Engineer: The target is Exonuclease domain-containing protein: MSPLTWPESLFVVDVEGNGANPPDLVEVAAIPMQAGMPQPDGARSWLIRPPEPIAGRISRIHGITNDMVADAPLWDEVAGDVADVLKNAWICAHSASVEYRVLTRHMPTWQPAGVIDTLRLARATFPGHKAFGLDALITHTRISLDDVAGTRHRAAYDAHATGLLLHHLASHYDMWEAMVVKAVPPGMPGLPEPEPEEDTLW

The starting minibinder is: MKYEDFEEKMEKLYADMFMDFMFLYWEWKLDKDKMSKKSLKNLQDEIKEILNFFREQAKDVGDKELEEYIEKLLKEVS

The two are predicted to dock like this:
């Protein structure tokens, strides 16, 4: 039995862009975690018609074509739904500062309860390991992706894989607080408050 | 080497980290003058983490020109 006390609301998120400078959103996925396991049946995904076309090289990476998004809603049409799904939730992503920065910029009144970065967590969990891309970590941890639906580089697939990675990494920690101090990126929410013995003058 | 050549090589080396790099680098490039010192430092550190990973990959495949260009980018972002 795991002693970790997971937050009631935690989503693994992933975003895909169009390759513009700066990039625009083309896809957002959010997969709920329950008791440390990703729940793909509860996954939400949004395709978005970007203001600039998807660059061909980027389309080859994630498989989303301009035809696929031609009738998709604009960001402003889905932003409220995304914010409602992620309301008061922790978010988790691989290299999570990207998702945090992109989502808070696109939803200026939204803030997550906390941010878990599986890249940072893996670095703390596997000292001496050198390859911390998602594919390399999946290989290193021997996580099976056989049951993950969809295609690598699509947001829901990558979020599901990241959720499985989080599940594996969490097994190395006895307490939620011990894990999150290794996982929360600088300047992002989720760190426990300091002990009240603060020695601040005044 | 030009920035577009760098993008092409990074796409080949590690596609998903290339996407992450683009989001962070262009936020820094366009908005750095609008950020607090703490936010700027945090963003710079994140970009440098990705660039260091790319530099190690360039070393592993023996691409000295790419390695040197990444070192130039690390200096620019610092």
């Amino acid at each position: 039995m795991s002693p970790l006390t997971w937050p009631e609301s935690l989503f693994v998120v992933d975003v895909e862009g169009n390759g513009a400078n700066p990039p625009d959103l083309v896809e957002v996925a959010a997969i709920p975690m329950q008791a440390g396991m990703p729940q793909p049946d509860g996954a939400r995904s949004w395709l978005i018609r970007p203001p600039e076309p998807i660059a061909g090289r980027i389309s080859r990476i994630h498989g989303i074509t301009n035809d696929m998004v031609a009738d998709a809603p604009l960001w402003d049409e889905v932003a409220g739904d995304v914010a409602d799904v992620l309301k008061n939730a922790w978010i988790c992503a691989h290299s999570a500062s990207v998702e945090y920065r992109v989502l808070t910029r696109h939803m200026p009144t939204w803030q997550p309860a906390g941010v878990i970065d599986t890249l940072r967590l893996a670095r703390a969990t596997f000292p001496g390991h050198k390859a911390f891309g998602l594919d390399a970590l999946i290989t290193h941890t021997r996580i099976s992706l056989d049951d993950v639906a969809g295609t690598r580089h699509r947001a829901a697939y990558d979020a599901h894989a990241t959720g499985l990675l989080l599940h594996h990494l969490a097994s190395h920690y006895d307490m939620w607080e011990a894990m999150v101090v290794k996982a929360v990126p600088p300047g992002m929410p989720g760190l426990p408050e300091p002990e009240p013995e603060e020695d601040t003058l005044w | 080497m030009k920035y577009e050549d760098f993008e092409e090589k990074m796409e080949k080396l590690y596609a998903d980290m290339f996407m992450d790099f683009m989001f962070l680098y262009w936020e820094w490039k366009l908005d750095k003058d609008k950020m607090s010192k703490k936010s700027l430092k945090n963003l710079q550190d994140e970009i440098k983490e990705i660039l260091n990973f790319f530099r190690e990959q360039a070393k592993d495949v023996g691409d000295k020109e790419l390695e040197e260009y990444i070192e130039k980018l690390l200096k620019e972002v610092s």

Analyst: All structures and binding effects here are computed, not measured.

Engineer: What does the binder replacement Met22Thr, in helix 2, do?

Analyst: It ranks better and becomes the template, the running best on which trials are built. Met22 lies against the target's Gly19, whereas threonine only grazes the target's Pro23, and binder Phe23 gains contact with target Leu25. A smaller side chain may let the helix settle more comfortably.

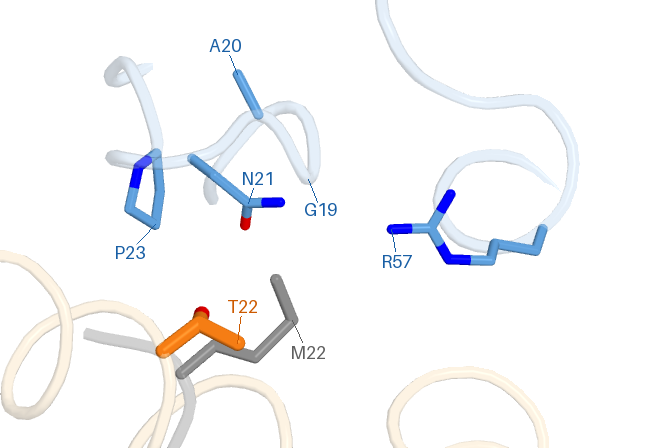
Met22Thr, with the old side chain gray, the new one orange, and target residues including Gly19 and Pro23 blue. Only one of the repeated predictions is pictured each time, with dashes for its possible hydrogen bonds; only those that persist from model to model count as bonds in the text.

Engineer: And Leu24Glu, on the same helix?

Analyst: Computed binding goes down, so Leu24 stays. Leucine rests against the target's Val98 and Arg101. Glutamate keeps the Val98 contact, forms a salt bridge with Arg101 and hydrogen-bonds to target Ser97, but these bonds may not repay the cost of partly burying a charge.

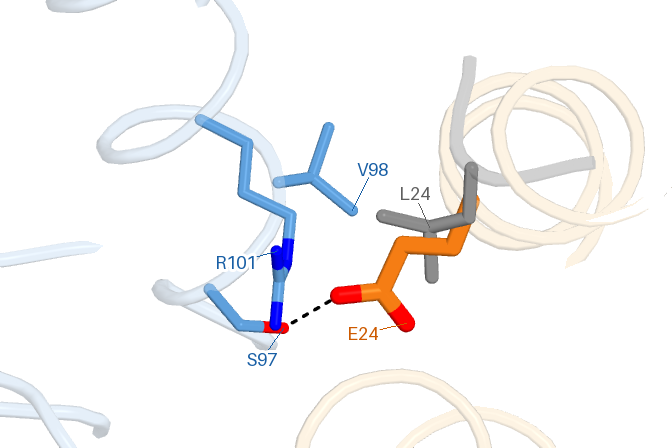
Leu24Glu beside target Ser97, Val98 and Arg101.

Engineer: How does Trp26Phe + Glu46Leu fare?

Analyst: It ranks far worse and is dropped. In the template, Trp26 on helix 2 covers the target loop from Asn21 to Pro23 and hydrogen-bonds to Asn21, while Glu46 on helix 3 bonds to target Ser97 and Arg101. Neither new side chain can make those polar bonds, but the variant has no reliable pose, and neither replacement can be singled out.

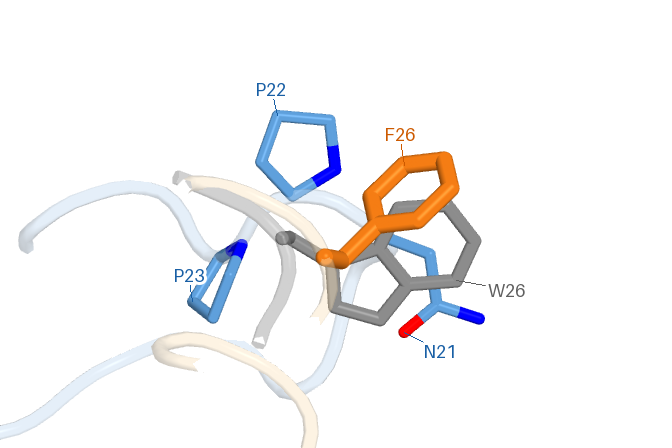
Trp26Phe laid onto the template's pose, with target Asn21, Pro22 and Pro23.

Engineer: What about Thr22Phe + Ser39Tyr?

Analyst: The pair is predicted to destabilize the complex greatly, and the template stands. Thr22 only brushes target Pro23, as Ser39 on helix 3 does target Arg101. Aromatic rings might crowd either site, though with no dependable placement of the binder, that is a guess.

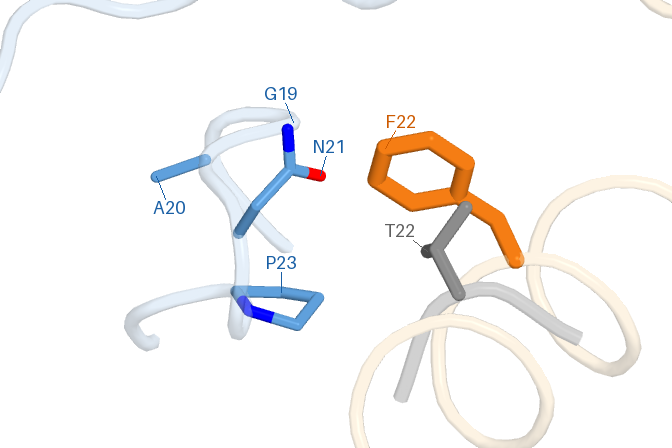
Thr22Phe near target Gly19, Ala20, Asn21 and Pro23.

Engineer: And Glu46Val alone?

Analyst: It is expected to be a much weaker binder and is not kept. Valine cannot reproduce glutamate's bonds to target Ser97 and Arg101, and no trustworthy pose emerges. A branched, greasy side chain may fit badly at this polar spot.

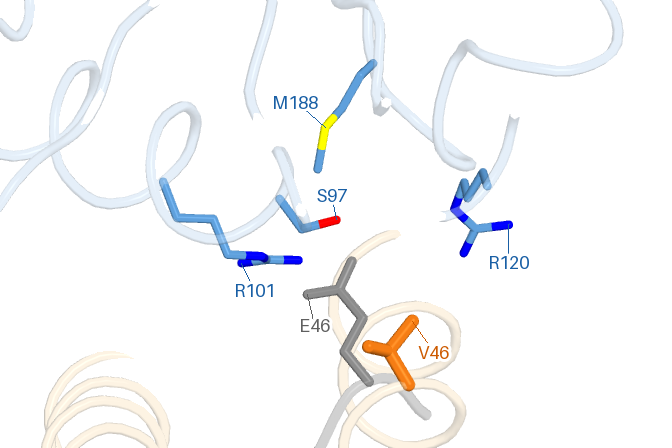
Glu46Val laid onto the template's pose, with target Ser97, Arg101 and Arg120.

Engineer: What happens with Phe53Glu, further along helix 3?

Analyst: Computed binding goes up, and Glu53 joins the template. Phenylalanine has no steady partner, whereas glutamate forms a salt bridge with target Arg123 and touches target Phe132. Binder Tyr14 also gains a hydrogen bond to the backbone of target Gly133. The new charge pairing is a plausible source of the gain.

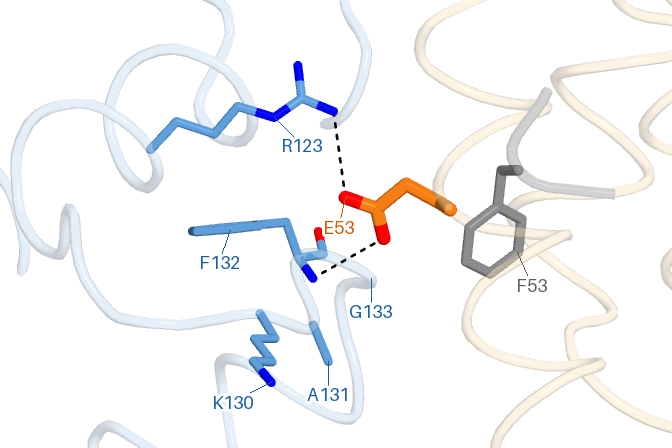
Phe53Glu with target Arg123, Phe132 and Gly133.

Engineer: How does Asp16Glu + Phe23Gly compare?

Analyst: The predicted effect is strongly negative, so both helix 2 replacements are discarded. Asp16 pairs with target Arg152, and Phe23 fills a pocket lined by the target's Val15, Gly17, Pro23, Leu25, Val98 and Val102. Glycine would empty that pocket and could loosen the helix, but the pose is uncertain and Glu16 may share the blame.

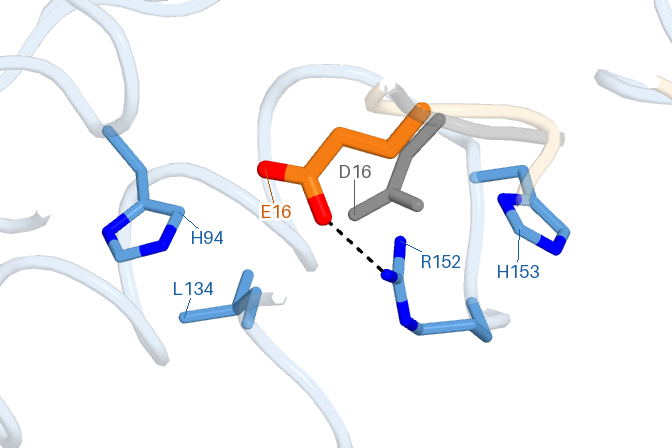
Asp16Glu near target His94, Arg152 and His153.

Engineer: And Phe23Asn + Glu53Leu?

Analyst: This trial ranks far worse and leaves the template unchanged. Asparagine would bring a polar group into a largely hydrophobic pocket, and leucine cannot form the salt bridge to target Arg123. Either could matter, and there is no credible pose to inspect.

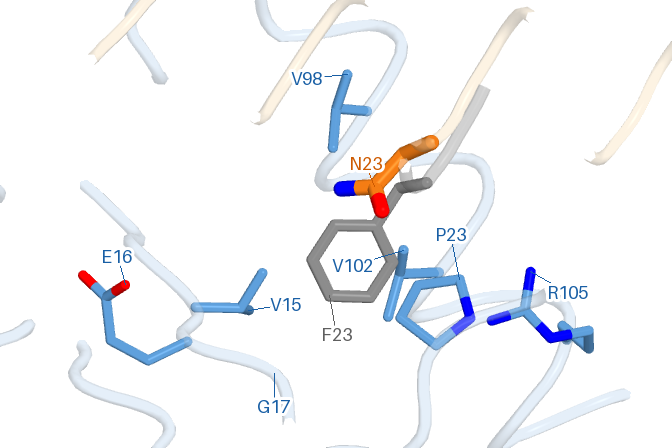
Phe23Asn among target Val15, Pro23, Val98 and Val102.

Engineer: What does Phe23Leu do by itself?

Analyst: Computed binding goes down sharply, so Phe23 stays. Leucine still reaches the target's Pro23, Val98 and Val102 but misses Val15, Gly17 and Leu25. Binder Trp26 loses its hydrogen bond to target Asn21, and both it and binder Leu30 leave target Pro22. Hydrophobicity alone seems insufficient: the pocket probably needs the ring's size and shape.

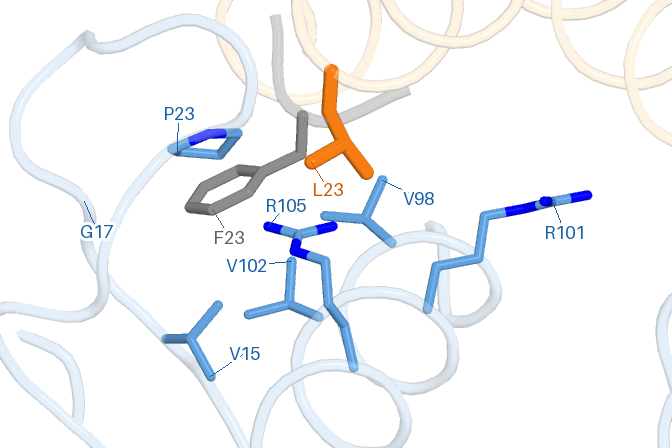
Phe23Leu among target Val15, Gly17, Pro23, Val98 and Val102.

Engineer: What about Glu49Gln, in helix 3?

Analyst: It ranks about the same, and the template keeps Glu49. Salt bridges to the target's Arg120 and Arg123 give way to a hydrogen bond and packing with Arg123. A neutral polar side chain apparently serves about as well here.

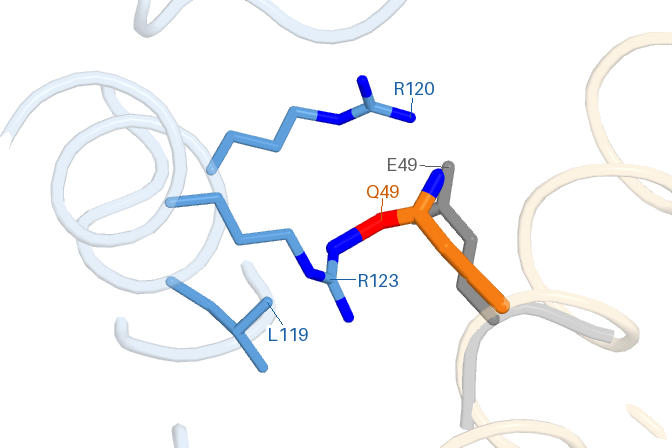
Glu49Gln beside target Leu119, Arg120 and Arg123.

Engineer: And Trp26Leu + Glu49Tyr?

Analyst: That variant is expected to be a far weaker binder and is set aside. Leu26 touches target Asn21 and Pro23 but lacks tryptophan's hydrogen bond and its contact with Pro22. Tyr49 trades the salt bridges for packing along target Leu119, Arg120 and Arg123, plus a hydrogen bond to Arg123. Since Glu49Gln tolerates losing the charge, suspicion leans toward Trp26Leu, although tyrosine's bulk is not tested separately.

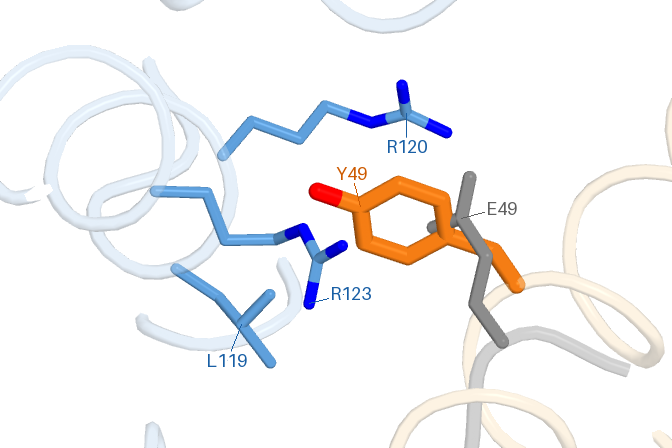
Glu49Tyr beside target Leu119, Arg120 and Arg123.

Engineer: How does Ala15Leu, early in helix 2, do?

Analyst: Computed binding is essentially unchanged, and Ala15 remains. Alanine just reaches target Ile61, while leucine leans on both Ile61 and target His153. Further along, binder Trp26 loses its hydrogen bond, and it and Leu30 lose target Pro22, so gains and losses may cancel.

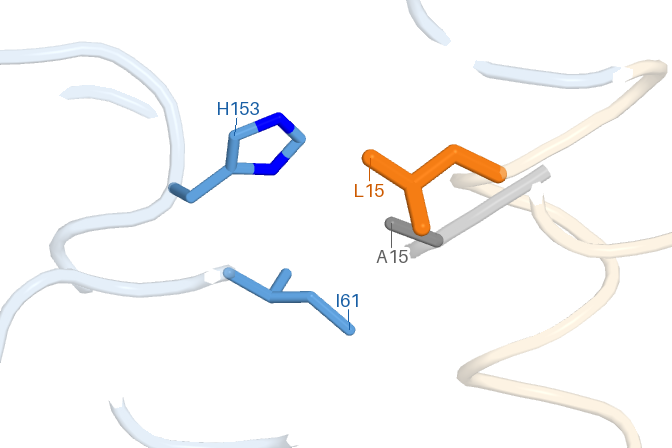
Ala15Leu with target Ile61 and His153.

Engineer: And Ala15His?

Analyst: The predicted effect is negative, so alanine stays again. Histidine hydrogen-bonds to target His153 but makes no contact with target Ile61, and binder Met19 shifts from Ile61 to target Ile58. Leaving Ile61 less covered may cost more than the bond earns, which would fit nonpolar alanine and leucine both doing better.

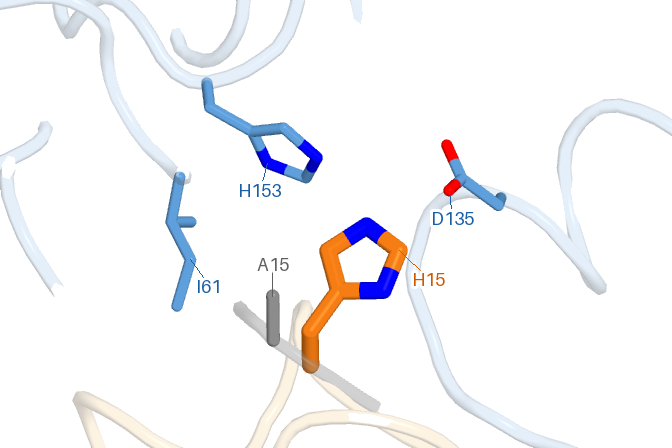
Ala15His with target Ile61, Asp135 and His153.

Engineer: What does Asp20Lys, in helix 2, do?

Analyst: It is predicted to stabilize the complex and enters the template. Aspartate sits near the target's Glu99, a like charge. Lysine keeps the contact with target Val98, forms salt bridges with target Asp14 and Glu99, and hydrogen-bonds to the backbone of target His94. Relief of repulsion in this acidic patch could explain the gain, though this trial cannot separate that from the new bonds.

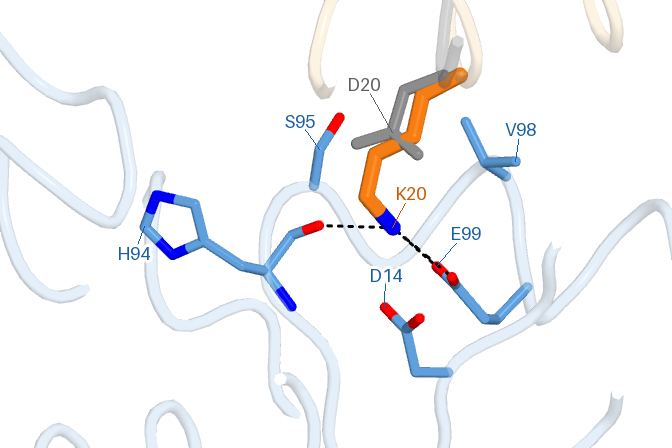
Asp20Lys with target Asp14, His94, Val98 and Glu99.

Engineer: How about Glu11Leu + Glu46Gly?

Analyst: The pair ranks better, and both are carried forward. On helix 1, Leu11 gives up a salt bridge with target Arg57 but nestles against Arg57, Ile58 and Ile61. Gly46 loses the salt bridge to target Arg101 and scarcely meets target Ser97. The added hydrophobic packing may drive the gain, but neither replacement is isolated. The Glu46 salt bridge is evidently dispensable here, suggesting that valine's trouble lies in its own shape or greasiness.

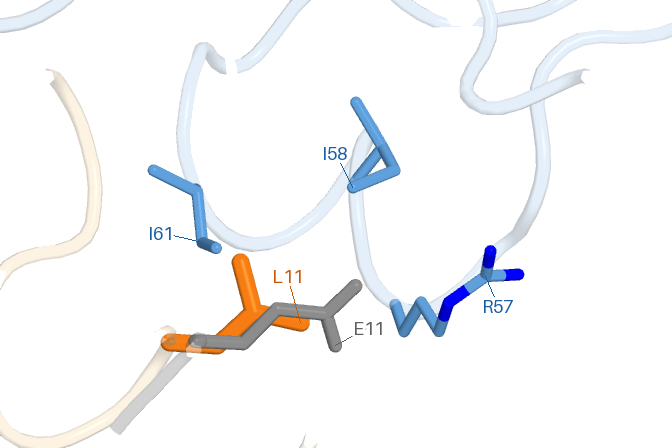
Glu11Leu with target Arg57, Ile58 and Ile61.

Engineer: What happens with Lys20Ser?

Analyst: The predicted effect is neutral, and Lys20 is retained. Serine still touches target Val98 but makes none of lysine's bonds to target Asp14, His94 and Glu99. That suggests the benefit of Asp20Lys comes mostly from removing the negative charge.

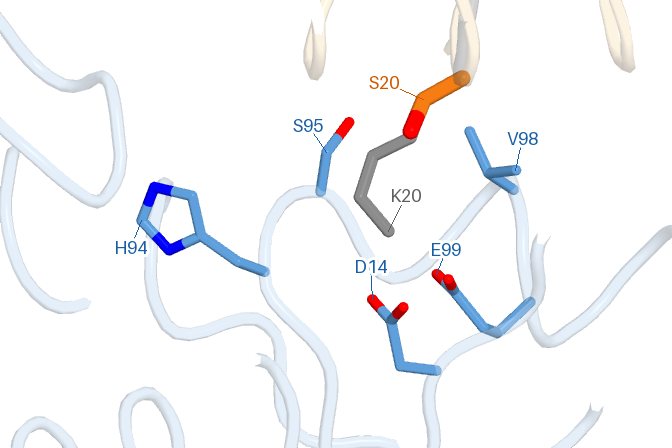
Lys20Ser with target Asp14, His94, Val98 and Glu99.

Engineer: And Tyr14Leu, in the loop before helix 2?

Analyst: Computed binding holds about level, so the template keeps Tyr14. Tyrosine lies against target Gly133 and hydrogen-bonds to its backbone, whereas leucine finds no lasting contact. That bond appears to contribute little.

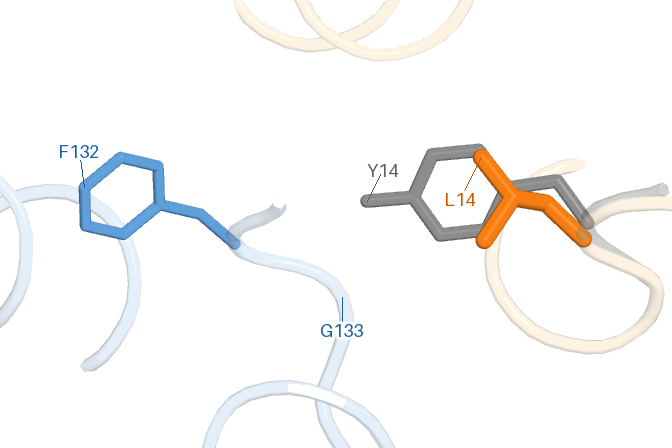
Tyr14Leu near target Phe132 and Gly133.

Engineer: Which design is best overall?

Analyst: The one carrying Glu11Leu + Asp20Lys + Met22Thr + Glu46Gly + Phe53Glu. It ranks far better than the start, and its interface is predicted with confidence. Its sequence is: MKYEDFEEKMLKLYADMFMKFTFLYWEWKLDKDKMSKKSLKNLQDGIKEILNEFREQAKDVGDKELEEYIEKLLKEVS

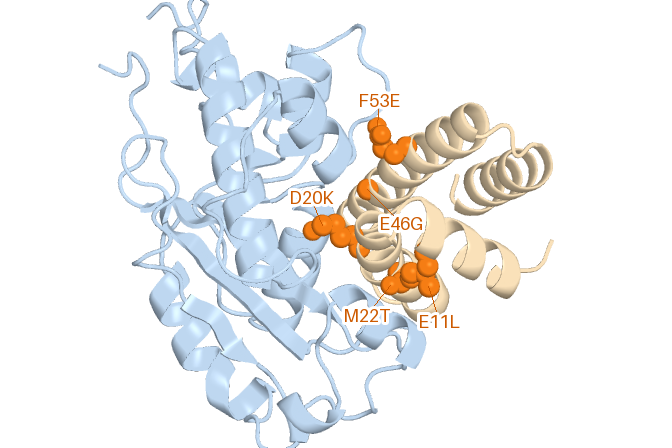
The final complex, with the target pale blue, the binder pale orange and side chains that differ from the start as orange spheres.

Engineer: So what does this target want from a binder?

Analyst: The predictions favor an interface built around binder helix 2. The clearest requirement is Phe23, in the pocket formed by target residues including Val15, Leu25, Val98 and Val102. Trp26 on the target's Asn21 loop also looks important, though it is only replaced in pairs. Nearby, position 22 does better with threonine than methionine, and position 24 with leucine than glutamate.

Around that core, the predictions favor matching the local chemistry: lysine or serine at binder position 20 by the target's acidic Asp14 and Glu99, glutamate at 53 facing target Arg123, and glutamate or glutamine at 49. Leucine at 11, against target Ile58 and Ile61, is favored together with glycine at 46. Positions 14 and 15 both tolerate leucine.

The things to avoid on the binder are a smaller side chain at 23, a negative charge at 20 or 24, histidine at 15 and valine at 46. Aromatic rings placed together at 22 and 39 are also disfavored.